# Reading a Nanobody Interface, One Mutation at a Time

The target is a single-stranded DNA-binding protein from Cytophagales, one of a family that coats and protects exposed DNA strands. The binder is a nanobody, a single antibody domain that grips mainly through its three CDR loops.

Target sequence: MARGLNKVILIGNLGADPEVRTLESGSVVATFNLATTEAYTDRQGNRQSITEWHRIEMWDSLAKIAEQYLRKGSQVYIEGKIRTDNWEDKDGNKRSTVKIRAQSMILLGGRPEEYASSSNASTNKPLVEQSSPSTEEIPPFLTDDNEDDLPF

Starting nanobody sequence: QVQLQESGGGLVQAGGSLRLSCATSTHTLSTYHMAWFRQAPGKEREFVAVLLRLIDRTDYANSVKNRFTISRDNAKNTVYLQMNSLKPEDTAVYYCAAITAPVVLQVPSLVDNWGQGTQVTVSS

Modelled complex:
């Protein structure tokens, strides 16, 4: 019978190398944050950009490909679905985490080490970049509340 | 079942143009990402162009960017590679591919649906 549709298509760049775990069941899971950036011109004529971060989860064969080939800055095409994990923290508070369960992936562009041209931009700016979403402050679906991170 | 058959290769002078076609089986264009690869004599097969199925997004190898264009005609179940400003280094067998699994475009061994290839020879 007719069911709803849950489909996500993303093209973006990894903020950090994937984190890969092998579970007790033997299953392999890889997780990483993917940035999608949109440029637009505001009403004042100024160029602006907005970046959304997406938590990507890959399992088994996809996770192994991610571990072997995906690195910080890699540009990937993802097909997947939105999944929400509901859980309870140590204080009994109900929490939820939104992620994208990947179903398909294509690594685009050149080698992962050949980040976009911007990766070799100004050498005199030791910026504290938020382009590395491994910092908990940055991943948009994780708050940097009291509990650091829960296991994914 | 995926069936891919390339055509349109041949001999062309440098600076010329050629259009390759890849006839595909029914529903292939709606199911798979489509790509072109090429293999020059004595070299490994290399990525040329890809057309993503759901959003008609394309990507190209740097060596052919702005000279080659991948496109499709859904009514004819056909993918095209328009090759302009051809150079002798474009001489190769060109392969159509249908992407069915996770793939790294620089690792052709991850691709498992290939056509038989069509020869393109660019004379100086």

Residues are numbered sequentially along each chain. The target site is mostly greasy: Ile9, Ile11, Tyr77 and Ser104 to Leu107 on strands, Leu62, Ile65, Tyr69 and Tyr115 on helices, and a loop from Leu108 to Pro112. Its charges include Lys7 and Glu79.

In the starting design, CDR3 does much of the work. Nanobody Val103 pairs backbone to backbone with target Met105 and Leu107, while Pro102, Val104, Leu105 and Val107 cover nonpolar side chains nearby. From CDR2, Leu52, Leu54 and Ile55 rest on the strands, and Arg53 forms a salt bridge with target Glu79.

The structures and the outcomes are all computed, not measured: a structure prediction model judges how convincing each interface looks, and that judgment stands in for binding.

## 1. Leucine 110 to asparagine

What happens when leucine 110, late in CDR3, is mutated to asparagine? The mutant is predicted to bind about as well as the starting design, which remains the best design so far. The leucine only grazes target Ile65 and Tyr69, and the asparagine makes no steady contact at all. Probably little changes because there is little contact to lose.

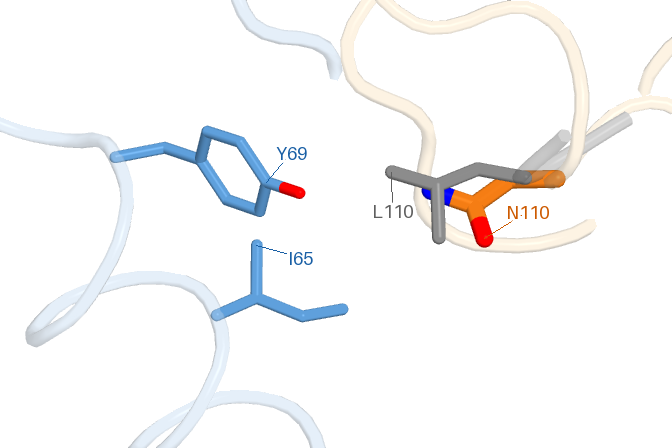
Leucine 110 (gray) mutated to asparagine (orange), with target residues Ile65 and Tyr69 in blue. The close-ups each come from a single predicted structure, whose polar contacts are dashed; only those that persist from model to model count as bonds in the text.

## 2. Alanine 101 to glycine

Alanine 101 sits early in CDR3, beside the target strand. Does trimming it to glycine matter? This mutation is predicted to improve binding, and the mutant becomes the best design so far. The contacts don't explain why: alanine lies lightly against target Met105, and glycine touches Ser104 and Met105 just as lightly.

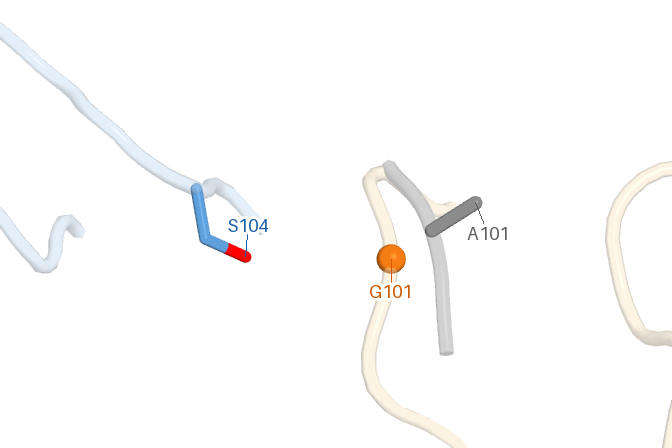
Alanine 101 mutated to glycine, with target residue Ser104.

## 3. Isoleucine 55 to threonine, with leucine 105 to tyrosine

What if two greasy residues change together, isoleucine 55 in CDR2 to threonine and leucine 105 in CDR3 to tyrosine? The double mutant is less likely to bind, by the model, and is not carried forward. Isoleucine 55 rests against target Ile9, Ile11 and Tyr77, whereas threonine keeps only a faint touch on Tyr77. Tyrosine 105 still covers Ile106 and Leu108, adds Leu107, and its side chain hydrogen-bonds to that residue's backbone. The lost greasy contact at 55 may contribute, but this mutant can't separate the two mutations.

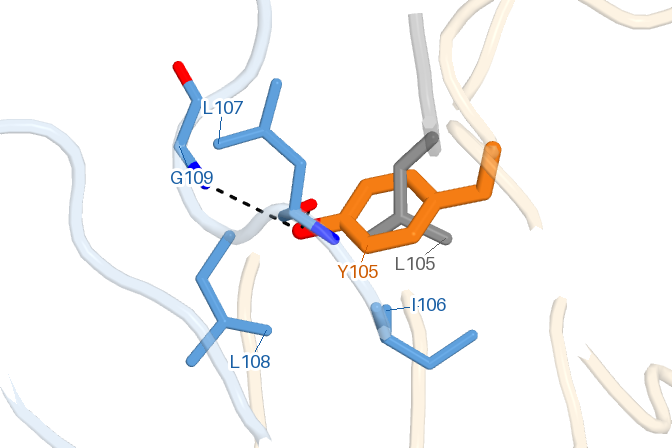
Leucine 105 mutated to tyrosine, with target residues Ile106, Leu107, Leu108 and Gly109.

## 4. Valine 107 to glycine

How much does one valine side chain in the middle of CDR3 contribute? Mutating valine 107 to glycine is predicted to diminish binding severely, so the best design so far stays in place. Valine covers the ring of target Tyr69; glycine, with no side chain, has no steady contact with the target. The likely reason is the loss of that nonpolar cover.

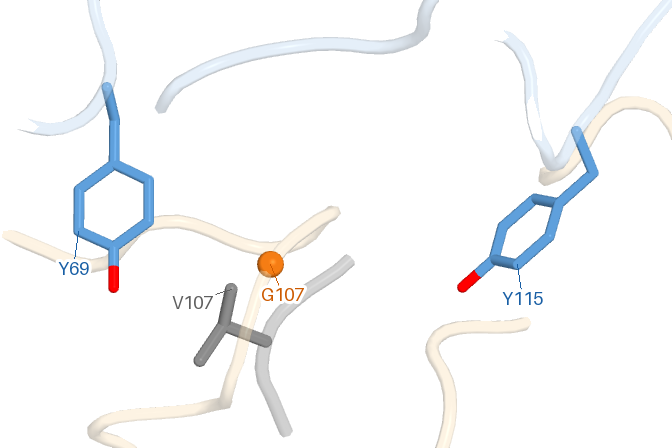
Valine 107 mutated to glycine, with target residues Tyr69 and Tyr115.

## 5. Proline 102 to leucine

Proline 102 faces a target helix. Would a longer, more flexible leucine do better there? The model sees no real difference in binding, and the best design so far is unchanged. Leucine keeps the proline's contacts with target Leu62 and Ile65 and adds Ser61. Nearby, nanobody Gly101 gains a backbone pairing with Met105, while Leu105 loses its contact with target Leu108. These gains and losses may roughly cancel.

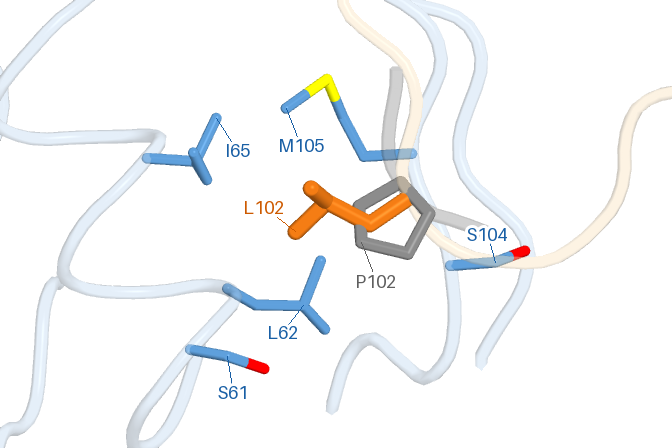
Proline 102 mutated to leucine, with target residues Ser61, Leu62, Ile65, Ser104 and Met105.

## 6. Threonine 100 to isoleucine

Does swapping threonine 100, near the start of CDR3, for the greasier isoleucine change anything? Binding is predicted to stay about the same, and the mutant is set aside. The threonine's backbone hydrogen-bonds to target Ser104; the isoleucine merely brushes that residue. Apparently this hydrogen bond is not critical to the prediction.

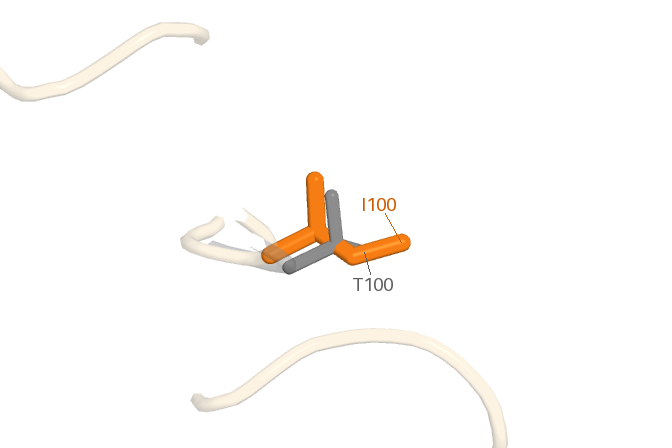
Threonine 100 mutated to isoleucine, with no target residue close enough to be drawn.

## 7. Leucine 105 to tyrosine

What does tyrosine at 105 do by itself, with isoleucine 55 left alone? It is predicted to impair binding, so leucine stays. On paper the tyrosine looks well placed: it touches target Ile106, Leu107 and Leu108, and its side chain hydrogen-bonds to the backbones of Leu107 and Gly109. Counting contacts would therefore mislead here. One possible reason is that a bulkier, more polar side chain suits this greasy spot less well. The result also shows that tyrosine 105 alone is enough to do harm, though threonine 55 remains untested by itself.

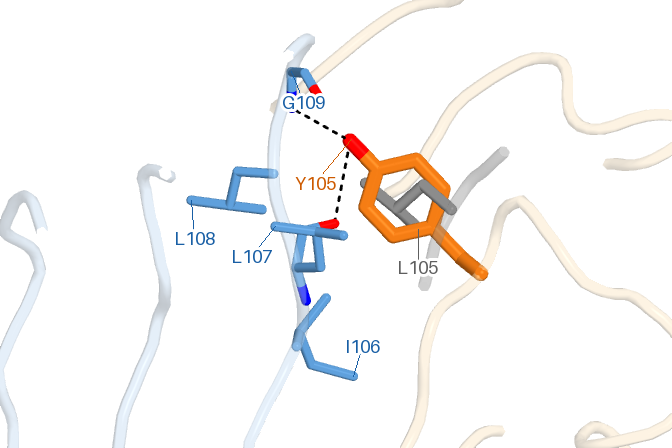
Leucine 105 mutated to tyrosine, with target residues Ile106, Leu107, Leu108 and Gly109.

## 8. Glutamine 106 to phenylalanine

Glutamine 106 lies in CDR3 over the target's 109 to 111 loop. What if it becomes phenylalanine? The mutation is predicted to boost binding, and this mutant is the new best design so far. Glutamine only skims Gly109, Gly110, Arg111 and Tyr115. Phenylalanine settles against target Tyr69, Leu107, Gly110, Arg111, Pro112 and Tyr115, and its backbone hydrogen-bonds to Arg111. A large aromatic ring probably covers this mixed surface better than a polar side chain.

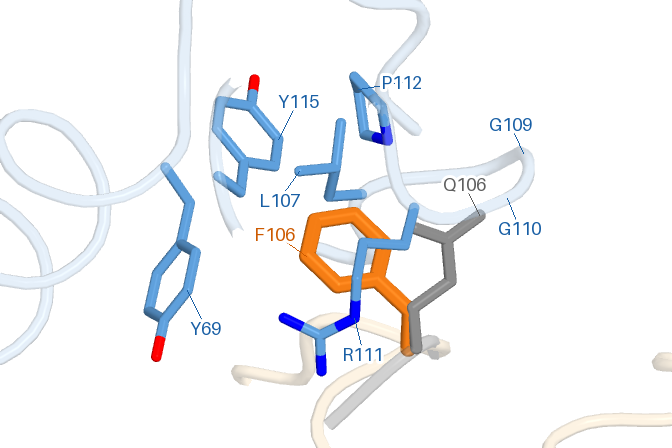
Glutamine 106 mutated to phenylalanine, with target residues Tyr69, Leu107, Gly109, Gly110, Arg111, Pro112 and Tyr115.

## 9. Leucine 52 to phenylalanine, with isoleucine 99 to leucine

Can CDR2 reach further if leucine 52 becomes phenylalanine, while isoleucine 99 at the base of CDR3 becomes leucine? This double mutant is more likely to bind, by the model, and both mutations are carried forward. Leucine 52 touches only target Tyr77; phenylalanine also covers Ile106 and Leu108. Residue 99 grazes Ile106 before and after. The wider aromatic contact at 52 is a plausible reason, but the two mutations are not separated. Nanobody Asp59 loses its hydrogen bond to the backbone of Gly109, evidently without spoiling the result.

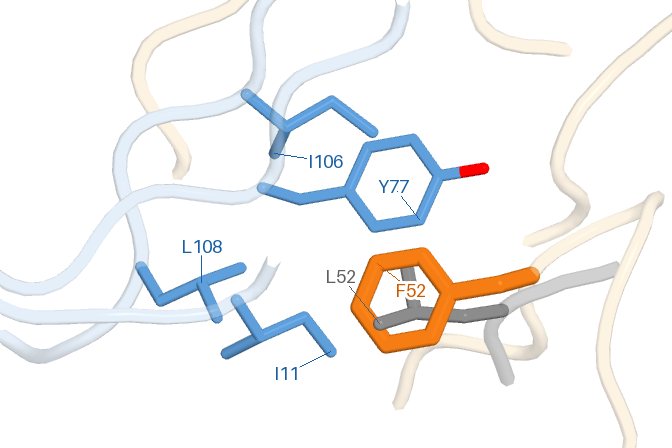
Leucine 52 mutated to phenylalanine, with target residues Ile11, Tyr77, Ile106 and Leu108.

## 10. Phenylalanine 52 to arginine

Would a long, charged side chain serve at the same CDR2 position? Mutating phenylalanine 52 to arginine is predicted to diminish binding drastically, and the best design so far holds. The phenylalanine covers target Tyr77, Ile106 and Leu108, but with arginine the model no longer settles on a reliable docked arrangement. A positive charge is likely a poor match for such a greasy patch.

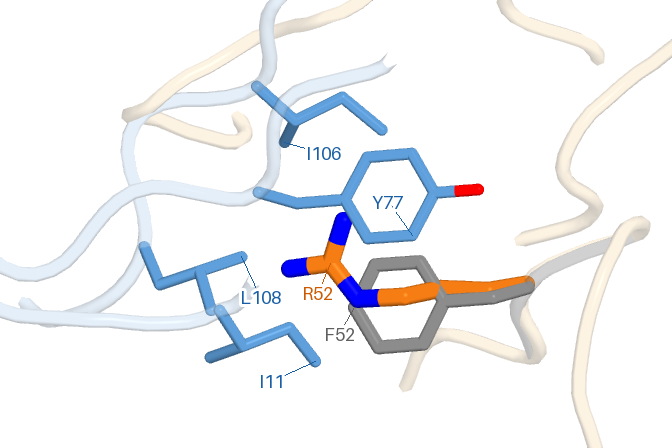
Phenylalanine 52 mutated to arginine, with the mutant laid onto the earlier design's pose and target residues Ile11, Tyr77, Ile106 and Leu108.

## 11. Proline 102 to phenylalanine, with phenylalanine 106 to leucine

What if the aromatic ring effectively moves along CDR3, with proline 102 becoming phenylalanine and phenylalanine 106 becoming leucine? The double mutant is far less likely to bind, by the model, and is dropped. The whole pose shifts. Phenylalanine 102 leaves target Leu62 and Ile65 and only skims Gln103, Ser104 and Met105, while leucine 106 touches Ile106 and Leu108 instead of the Arg111 loop. Nanobody Val103 also loses its backbone pairing with the target strand. That broad loss fits the outcome, but neither mutation can be blamed individually.

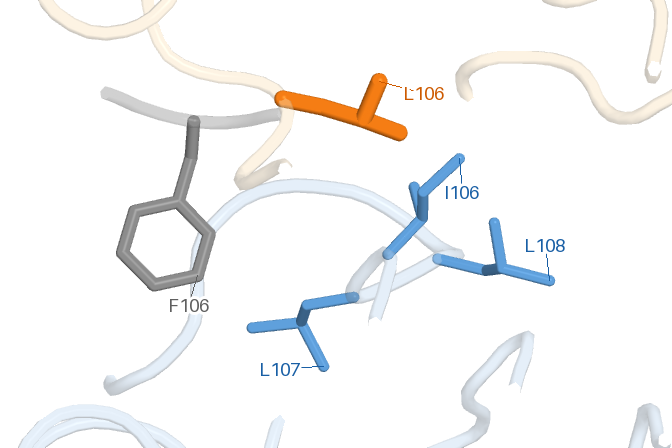
Phenylalanine 106 mutated to leucine, with the old nanobody laid onto the new pose and target residues Ile106, Leu107 and Leu108.

## 12. Leucine 110 to proline

Position 110 comes up again, now with proline replacing leucine. Is it still tolerant? This time the mutation is predicted to impair binding, and leucine is kept. In the current best design, leucine 110 rests firmly on target Ile65; proline has no steady contact, and nanobody Phe106 loses its backbone hydrogen bond to Arg111. Losing greasy contact may matter more now that the leucine is properly engaged.

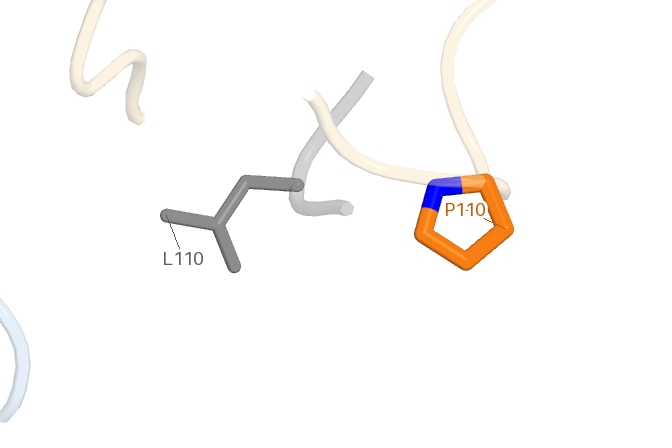
Leucine 110 mutated to proline, with the old nanobody laid onto the new pose and no target residue close enough to be drawn.

## 13. Valine 104 to leucine

Valine 104 sits at the center of CDR3. Can it take one more carbon, as leucine? Binding is predicted to fall sharply, and valine remains. It touches target Tyr69 and Leu107, whereas the leucine mutant has no docked arrangement the model trusts. Since both side chains are greasy, size is the likelier problem.

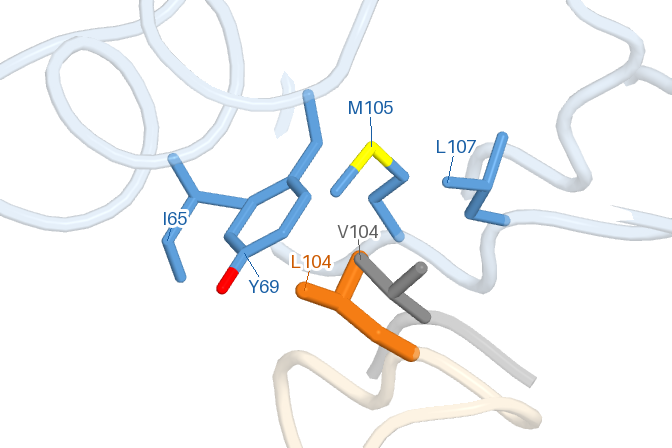
Valine 104 mutated to leucine, with target residues Ile65, Tyr69, Met105 and Leu107.

## 14. Proline 102 to valine

What does a compact, branched valine do in place of proline 102? It is predicted to improve binding, giving a new best design so far. Valine keeps the contacts with target Leu62 and Ile65, and nanobody Gly101 gains a backbone pairing with Met105. That pairing can't be the full explanation, because it also appeared with leucine 102, which brought no gain in an earlier design.

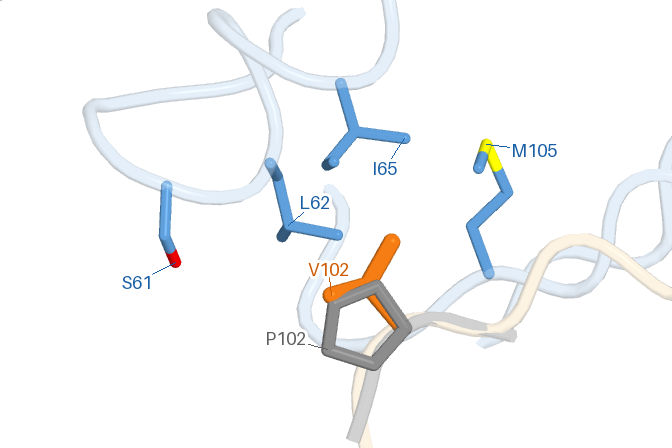
Proline 102 mutated to valine, with target residues Ser61, Leu62, Ile65 and Met105.

## 15. Phenylalanine 52 to threonine

Would a small, partly polar threonine be enough at position 52? The mutant is predicted to bind less well, so phenylalanine stays. Threonine still touches target Tyr77 but gives up Ile106 and Leu108. Nanobody Asp59 regains its hydrogen bond to the backbone of Gly109, which evidently doesn't compensate. The lost greasy cover is the probable reason.

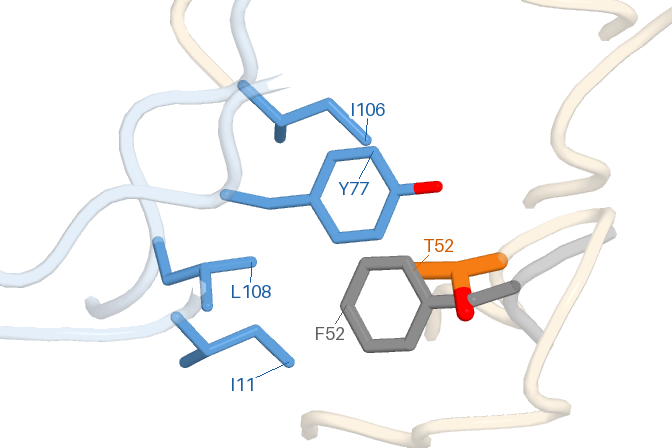
Phenylalanine 52 mutated to threonine, with target residues Ile11, Tyr77, Ile106 and Leu108.

## What this target wants from a binder

The best design overall is the proline 102 to valine mutant, which also carries glycine 101, phenylalanine 106, phenylalanine 52 and leucine 99. It is predicted to bind far better than the starting nanobody.

Final nanobody sequence: QVQLQESGGGLVQAGGSLRLSCATSTHTLSTYHMAWFRQAPGKEREFVAVLFRLIDRTDYANSVKNRFTISRDNAKNTVYLQMNSLKPEDTAVYYCAALTGVVVLFVPSLVDNWGQGTQVTVSS

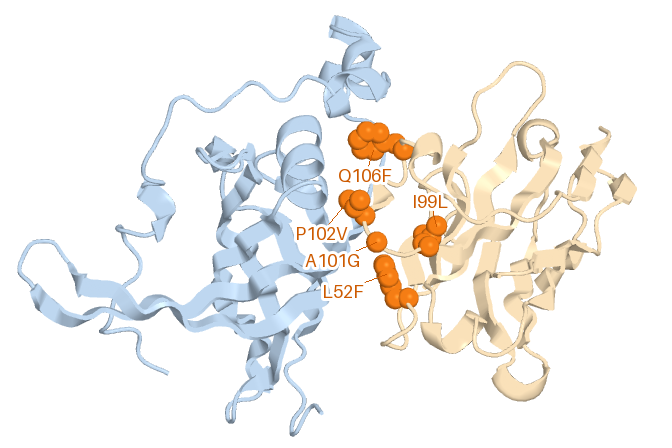
The whole final complex, with the target in pale blue, the nanobody in pale orange, and the side chains that differ from the start as orange spheres.

The predictions favor a snug, greasy CDR3 laid along the target's 104 to 108 strand and its neighboring helix. Valine suits 104 and 107: leucine is too much at the first, and glycine too little at the second. Leucine is preferred over tyrosine at 105, despite tyrosine's extra hydrogen bonds. Position 106 favors a broad aromatic ring over glutamine; leucine there fared badly, but only alongside another mutation.

At 102, a compact valine does best, while proline and leucine were level in an earlier design. Glycine is favored at 101, for reasons the contacts leave open. Leucine 110 seems worth keeping once it rests on target Ile65, although asparagine was tolerated before that contact formed.

In CDR2, position 52 wants a large nonpolar side chain over target Tyr77, Ile106 and Leu108. Threonine is weaker there and arginine much worse, in the model's view, though phenylalanine's own gain over leucine arrived together with leucine 99.

The things to avoid are charge on the greasy patch, extra bulk at the tight center of CDR3, and bare gaps where a side chain should cover Tyr69. A new hydrogen bond is no guarantee of a better prediction: fit matters too.